Designing a minibinder against a bacterial isocitrate lyase family protein

An arginine on a strand, flanked by hydrophobic helical patches, marks this site on a bacterial protein of the isocitrate lyase/phosphoenolpyruvate mutase family. All structures and binding outcomes here are computer predictions, not measurements.

Target sequence: AAVEAAPALPFPFTLCARAENFLHGREDLDDTLRRLRAYADAGADVLYAPGLNRREQIVAVLEAVAPKPINVLVGSPRLELSLDELEALGVKRVSLGSNLARVAFGAFHQAAQALARRDLEATRAAMPFDRINDLFR

Starting binder, 77 residues: SDPDRLQAFVEDTATEPDGTESTFREPLPLDGKVSGDTIVRNMLVNRRAGLVAAGKSPEEVERILADLERRLRELLQ

Computed backbone of the complex, before any changes:
Amino acid sequence: AAVEAAPALPFPFTLCARAENFLHGREDLDDTLRRLRAYADAGADVLYAPGLNRREQIVAVLEAVAPKPINVLVGSPRLELSLDELEALGVKRVSLGSNLARVAFGAFHQAAQALARRDLEATRAAMPFDRINDLFR
Amino acid sequence: SDPDRLQAFVEDTATEPDGTESTFREPLPLDGKVSGDTIVRNMLVNRRAGLVAAGKSPEEVERILADLERRLRELLQ
């Protein structure tokens, strides 16, 4: 039998991409749990399935892969849990995809739209230079 | 840092033209002490994934990101 090198295998990524397509009901969750358990048994160190938004789904995954830690994809407005609630459940990792980049892009876009309307209010919301400089000290 | 406390990451995955997948991630501190270095590194995660997905060589990726990082730091100071 081949010795599995979990860090070299893309199990978490492959499962993450496919799980988003599979979470449409109870039956999809059961399939997701089976896949995550199999990956945990195969040596994955951290398990997760993007698109889990409800407490009961997250608890089910925690139980299915225990004692291995899970990651939860956050940033979606559909997520029903706060970071404090996730931590209390025993979630060990959270991740954001492009969410923060899109927040920054959206803020720029909104400010540019305001300027197109001759409105300078958005430029007053820019972080002051002193605050920017403090971040880089 | 406490290994028993929640940890956060910005993470992105690139699929190269040949189907190879790579994942890139950077820690995102939850302690209120996010430095400018951390902000820049986290913002570059998605750009790195995009460059890899476009089939850029590792040398090109590092060169482009190093230049972008330098320019972002100059702009923000």

The binder's first strand pairs with target K92, V94 and L96 through backbone hydrogen bonds, while its helices reach target S98, I132, L135 and F136. Each variant mutates the parent, meaning the best binder so far, and is compared with it. Mutations carry forward only where stated.

What comes of A to I at position 8, G to F at 36, N to L at 46 and R to L at 73?

Prediction: The variant ranks worse and cannot be placed reliably. In the parent, G36 hydrogen bonds to the backbone of target L135, a close approach that may leave no room for a ring.

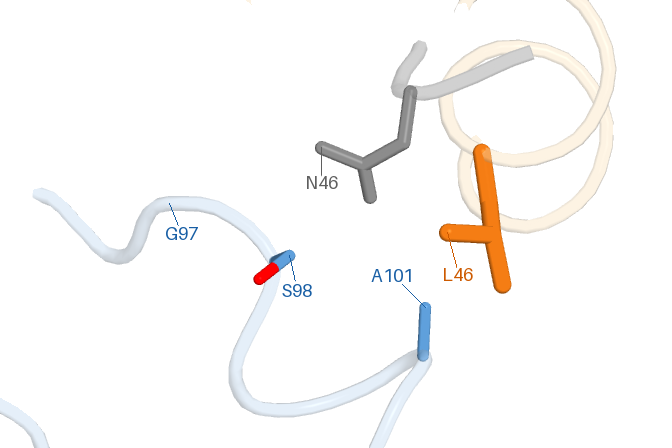
N to L at position 46, overlaid on the parent's pose, with the old side chain gray, the new orange, and target G97, S98 and A101 blue. Here and below, any dashes link polar atoms that lie close in one sampled model; the description keeps to bonds found in a majority of the models.

How about A to L at position 8, E to F at 11, G to N at 36 and L to F at 76?

Prediction: These are expected to hurt. The binding geometry becomes uncertain. Every replacement adds bulk at the interface, so crowding is plausible.

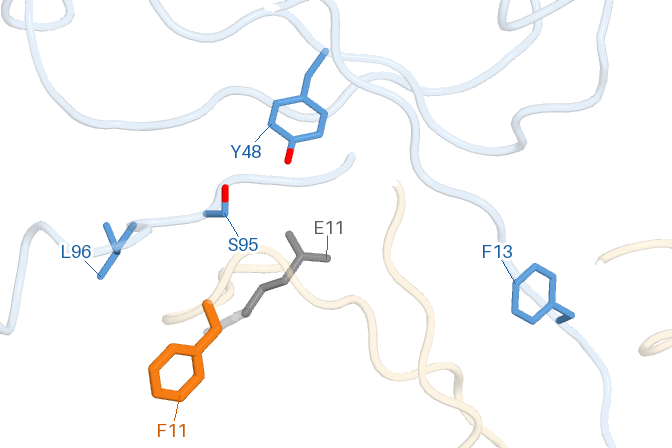
E to F at position 11, beside target S95 and L96.

What follows from L to M at position 6, R to S at 25, V to I at 40 and N to Y at 46?

Prediction: Predicted affinity increases greatly, and this becomes the parent. Binder M6 adds target L86 to its contacts, and I40 stays against target F136. S25 hydrogen bonds to target R93, where arginine had placed a like charge. Y46 keeps target S98, reaches A101 and hydrogen bonds to the G97 backbone. Less repulsion and fuller packing may both contribute.

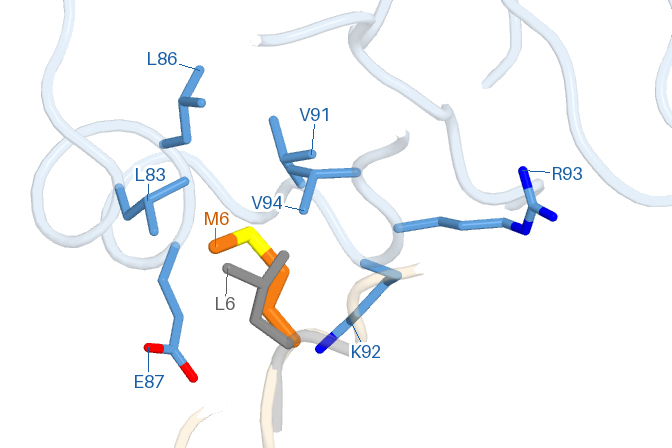
L to M at position 6, among target L83, L86, E87 and V94.

What happens with F to Y at position 9, E to G at 11, S to H at 25 and L to R at 76?

Prediction: A much weaker binder is expected. The pose shifts, positions 11 and 25 lose their bonds to target R93, and G11 no longer pairs with target L96, perhaps because glycine loosens strands. New hydrogen bonds from binder R76 apparently cannot compensate.

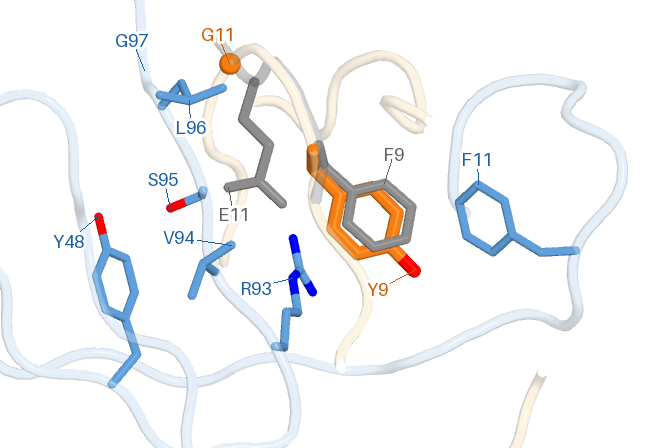
F to Y at position 9 and E to G at 11, along target R93 to G97.

And N to V at position 42 with R to A at 47?

Prediction: The pair is predicted to be helpful and joins the parent. Neither original residue contacts the target steadily. Now V42 grazes target L100 and A47 remains clear, so the contacts leave the gain largely unexplained.

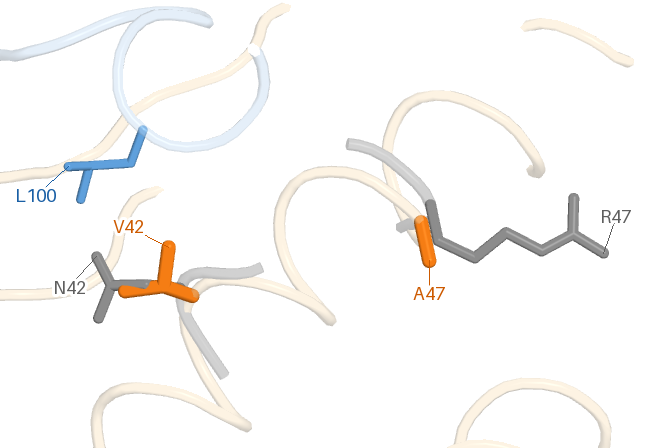
N to V at position 42 and R to A at 47, with target L100.

How does G to E at position 36 fare with I to V at 39?

Prediction: It ranks far worse. Binder E36 leans on target F136 but loses the backbone bond to L135, while binder I40 leaves target F136 and binder L76 leaves target I132. A side chain at 36 may wedge the surfaces apart, though the shorter V39 also loses touch.

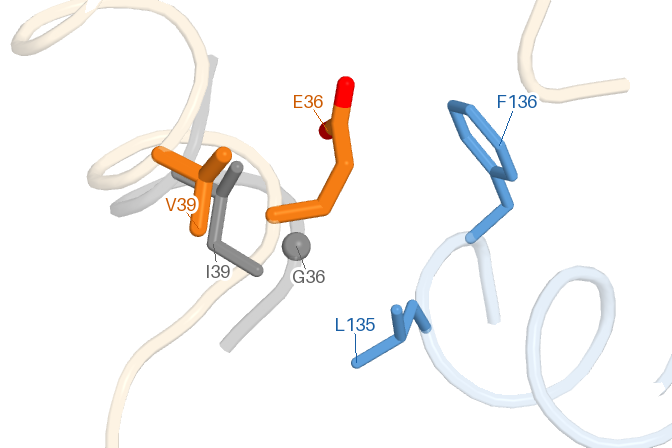
G to E at position 36 and I to V at 39, near target L135 and F136.

What about M to L at position 6, G to N at 36, Y to D at 46 and V to T at 61?

Prediction: Predicted affinity decreases sharply, and no dependable complex emerges. Losing the glycine beside target L135 and the ring against target S98 and A101 could both matter.

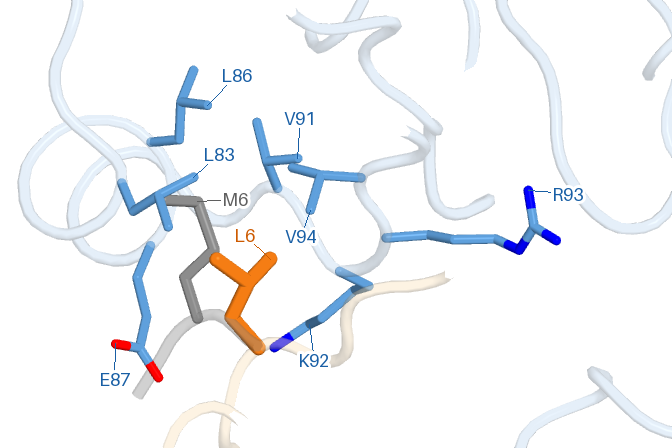
M to L at position 6, among target L83, L86 and V94.

What results from A to S at position 8, V to E at 10, D to N at 37 and V to Y at 42?

Prediction: The set is predicted to be very harmful, leaving the binder's placement unclear. The parent's V10 rests on target L96, a greasy neighbor that probably suits a charge poorly.

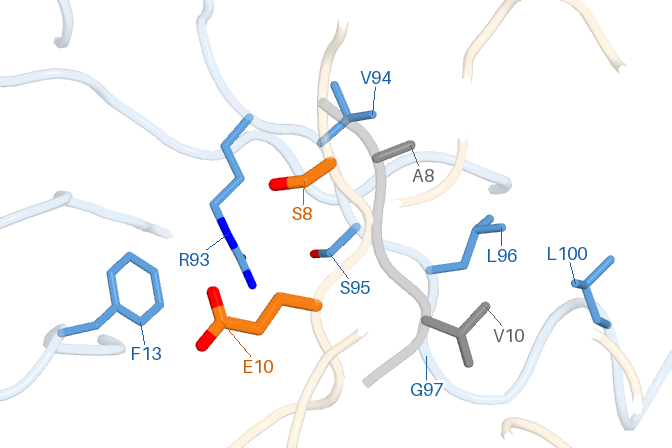
V to E at position 10 and A to S at 8, overlaid on the parent's pose near target V94 and L96.

How do E to M at position 11 and L to Y at 28 compare?

Prediction: They rank worse. Binder M11 preserves the strand pairing but cannot form glutamate's salt bridge with target R93. That loss may outweigh the firmer contact of Y28 with target L100.

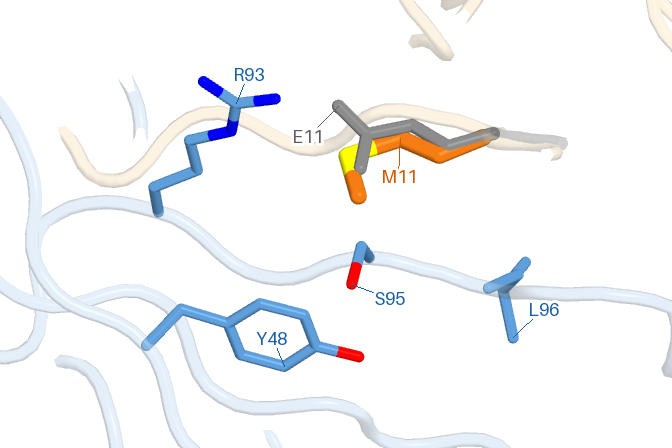
E to M at position 11, beside target R93, S95 and L96.

What of S to A at position 25 and L to V at 76?

Prediction: These are predicted to be harmless, ranking about level, and the parent stays. Binder V76 still covers target I132 and F136. In this parent S25 only brushes target R93, as does alanine, suggesting that the hydroxyl is dispensable.

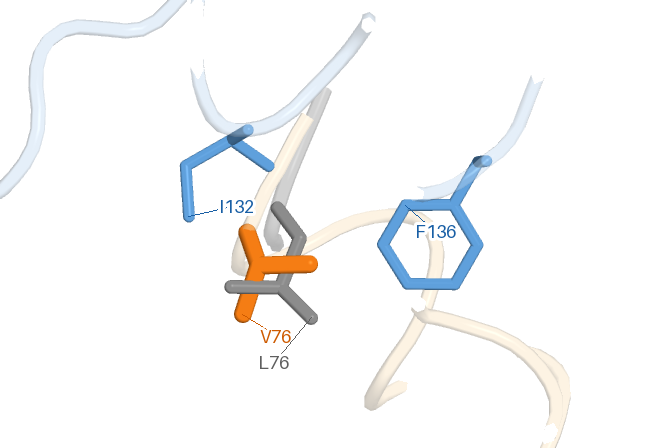
L to V at position 76, against target I132 and F136.

What comes of R to L at position 5, E to A at 11, L to V at 30 and L to E at 76?

Prediction: They are expected to hurt badly. No pose can be trusted, but the mutations remove the salt bridge partners of target E87 and R93 and put a charge where leucine meets target I132 and F136.

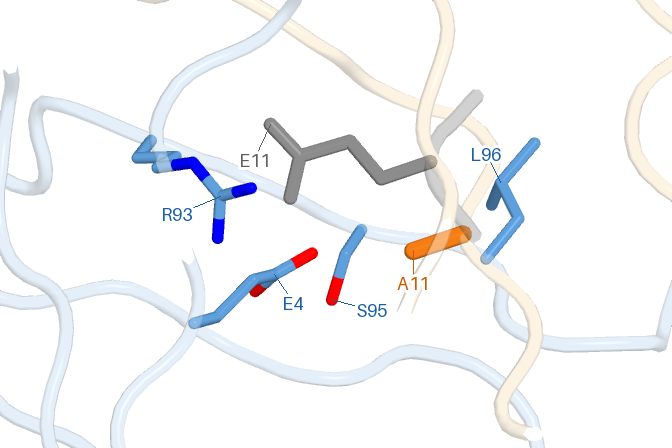
E to A at position 11, near target R93, S95 and L96.

How about A to V at position 8 and Y to P at 46?

Prediction: This is expected to be a far weaker binder. V8 settles against target V94 and L96, but P46 loses target G97 and S98, and binder E11 unpairs from target L96. Proline may also distort its helix.

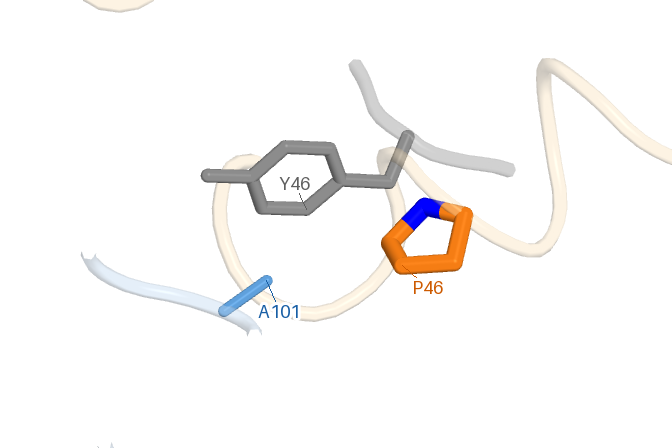
Y to P at position 46, near target A101, with the parent overlaid on the new pose.

And F to Q at position 9 with V to Y at 10?

Prediction: Predicted affinity decreases steeply. Binder Q9 keeps its backbone bonds, but Y10 meets target S98 and L100 instead of L96. Its bulk may displace neighbors, since binder E11 and Y46 lose their hydrogen bonds to the target backbone.

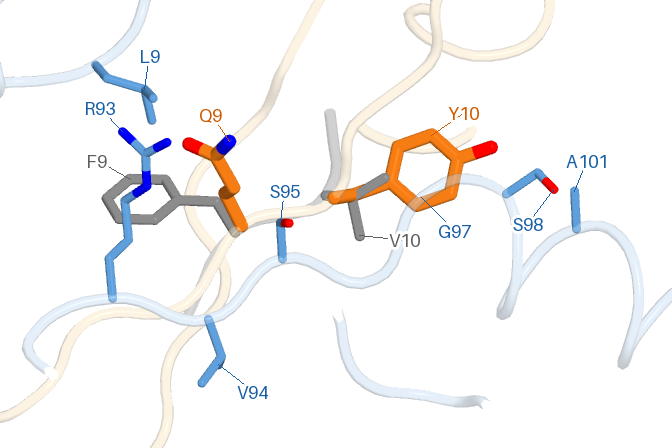
F to Q at position 9 and V to Y at 10, with target R93, S95 and S98.

What happens with F to Y at position 9, E to L at 11, S to P at 25 and G to Q at 36?

Prediction: The variant ranks far worse, with no convincing arrangement on the target. Possible causes include the lost salt bridge to target R93, proline in a strand and crowding at 36.

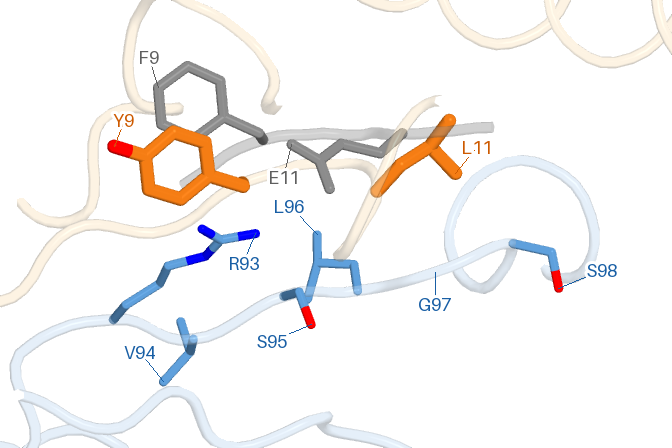
F to Y at position 9 and E to L at 11, along target R93 to S98.

What follows from A to L at position 8 and L to Y at 76?

Prediction: The pair is predicted to be harmful. Binder L8 sits more firmly on target V94, and Y76 retains target I132 and F136, so the contacts do not explain the decline.

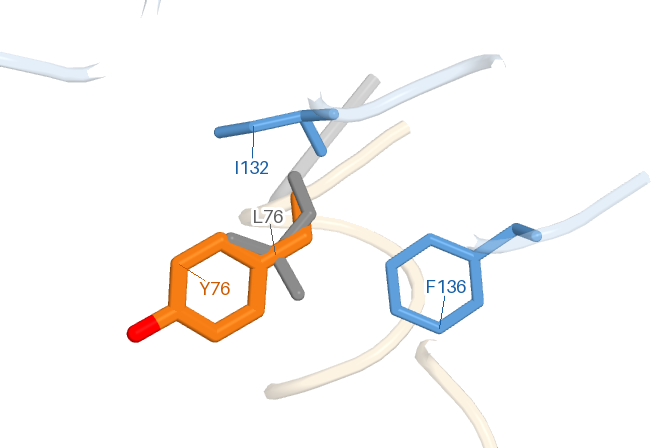
L to Y at position 76, against target I132 and F136.

How do M to V at position 6, Q to L at 7, F to Q at 9 and L to F at 28 fare?

Prediction: Much weaker binding is expected. Binder V6 loses target L83, L86, V91 and V94, probably because it is too short. Binder E11 also gives up its bonds to target R93 and L96, though it finds others nearby.

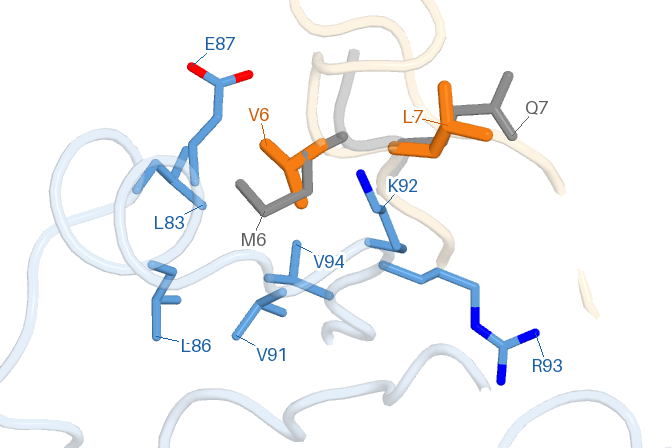
M to V at position 6 and Q to L at 7, with target L83, L86, E87 and K92.

The best design ranks far better than the start. It combines L to M at position 6, R to S at 25, V to I at 40, N to V at 42, N to Y at 46 and R to A at 47.

Final sequence: SDPDRMQAFVEDTATEPDGTESTFSEPLPLDGKVSGDTIIRVMLVYARAGLVAAGKSPEEVERILADLERRLRELLQ

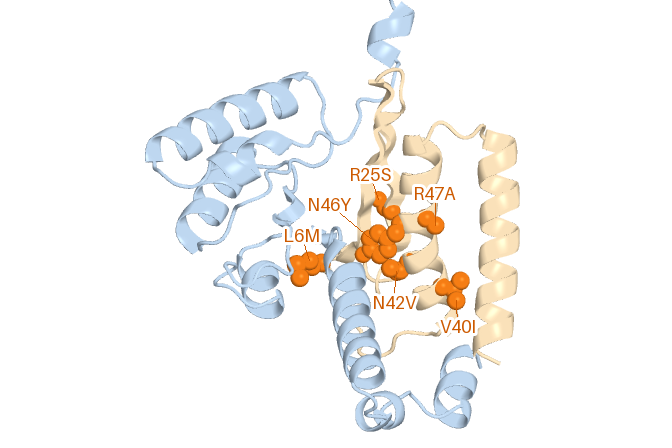
The final complex, with the target pale blue, the binder pale orange and side chains changed from the start as orange spheres.

The predictions favor a binder strand whose positions 7, 9 and 11 pair with the target backbone, with a compact hydrophobic residue at 10. Near target R93, they favor glutamate at 11 and a small neutral residue at 25. Around that strand they prefer arginine at 5 for target E87, a long hydrophobic side chain at 6, tyrosine at 46, glycine at 36, and aliphatic residues at 40 and 76 for target F136.

They disfavor side chains at 36, charges on hydrophobic patches, proline in helices or strands, and extra bulk at 8 or 10. Because the mutations come in groups, each single-position preference remains an inference.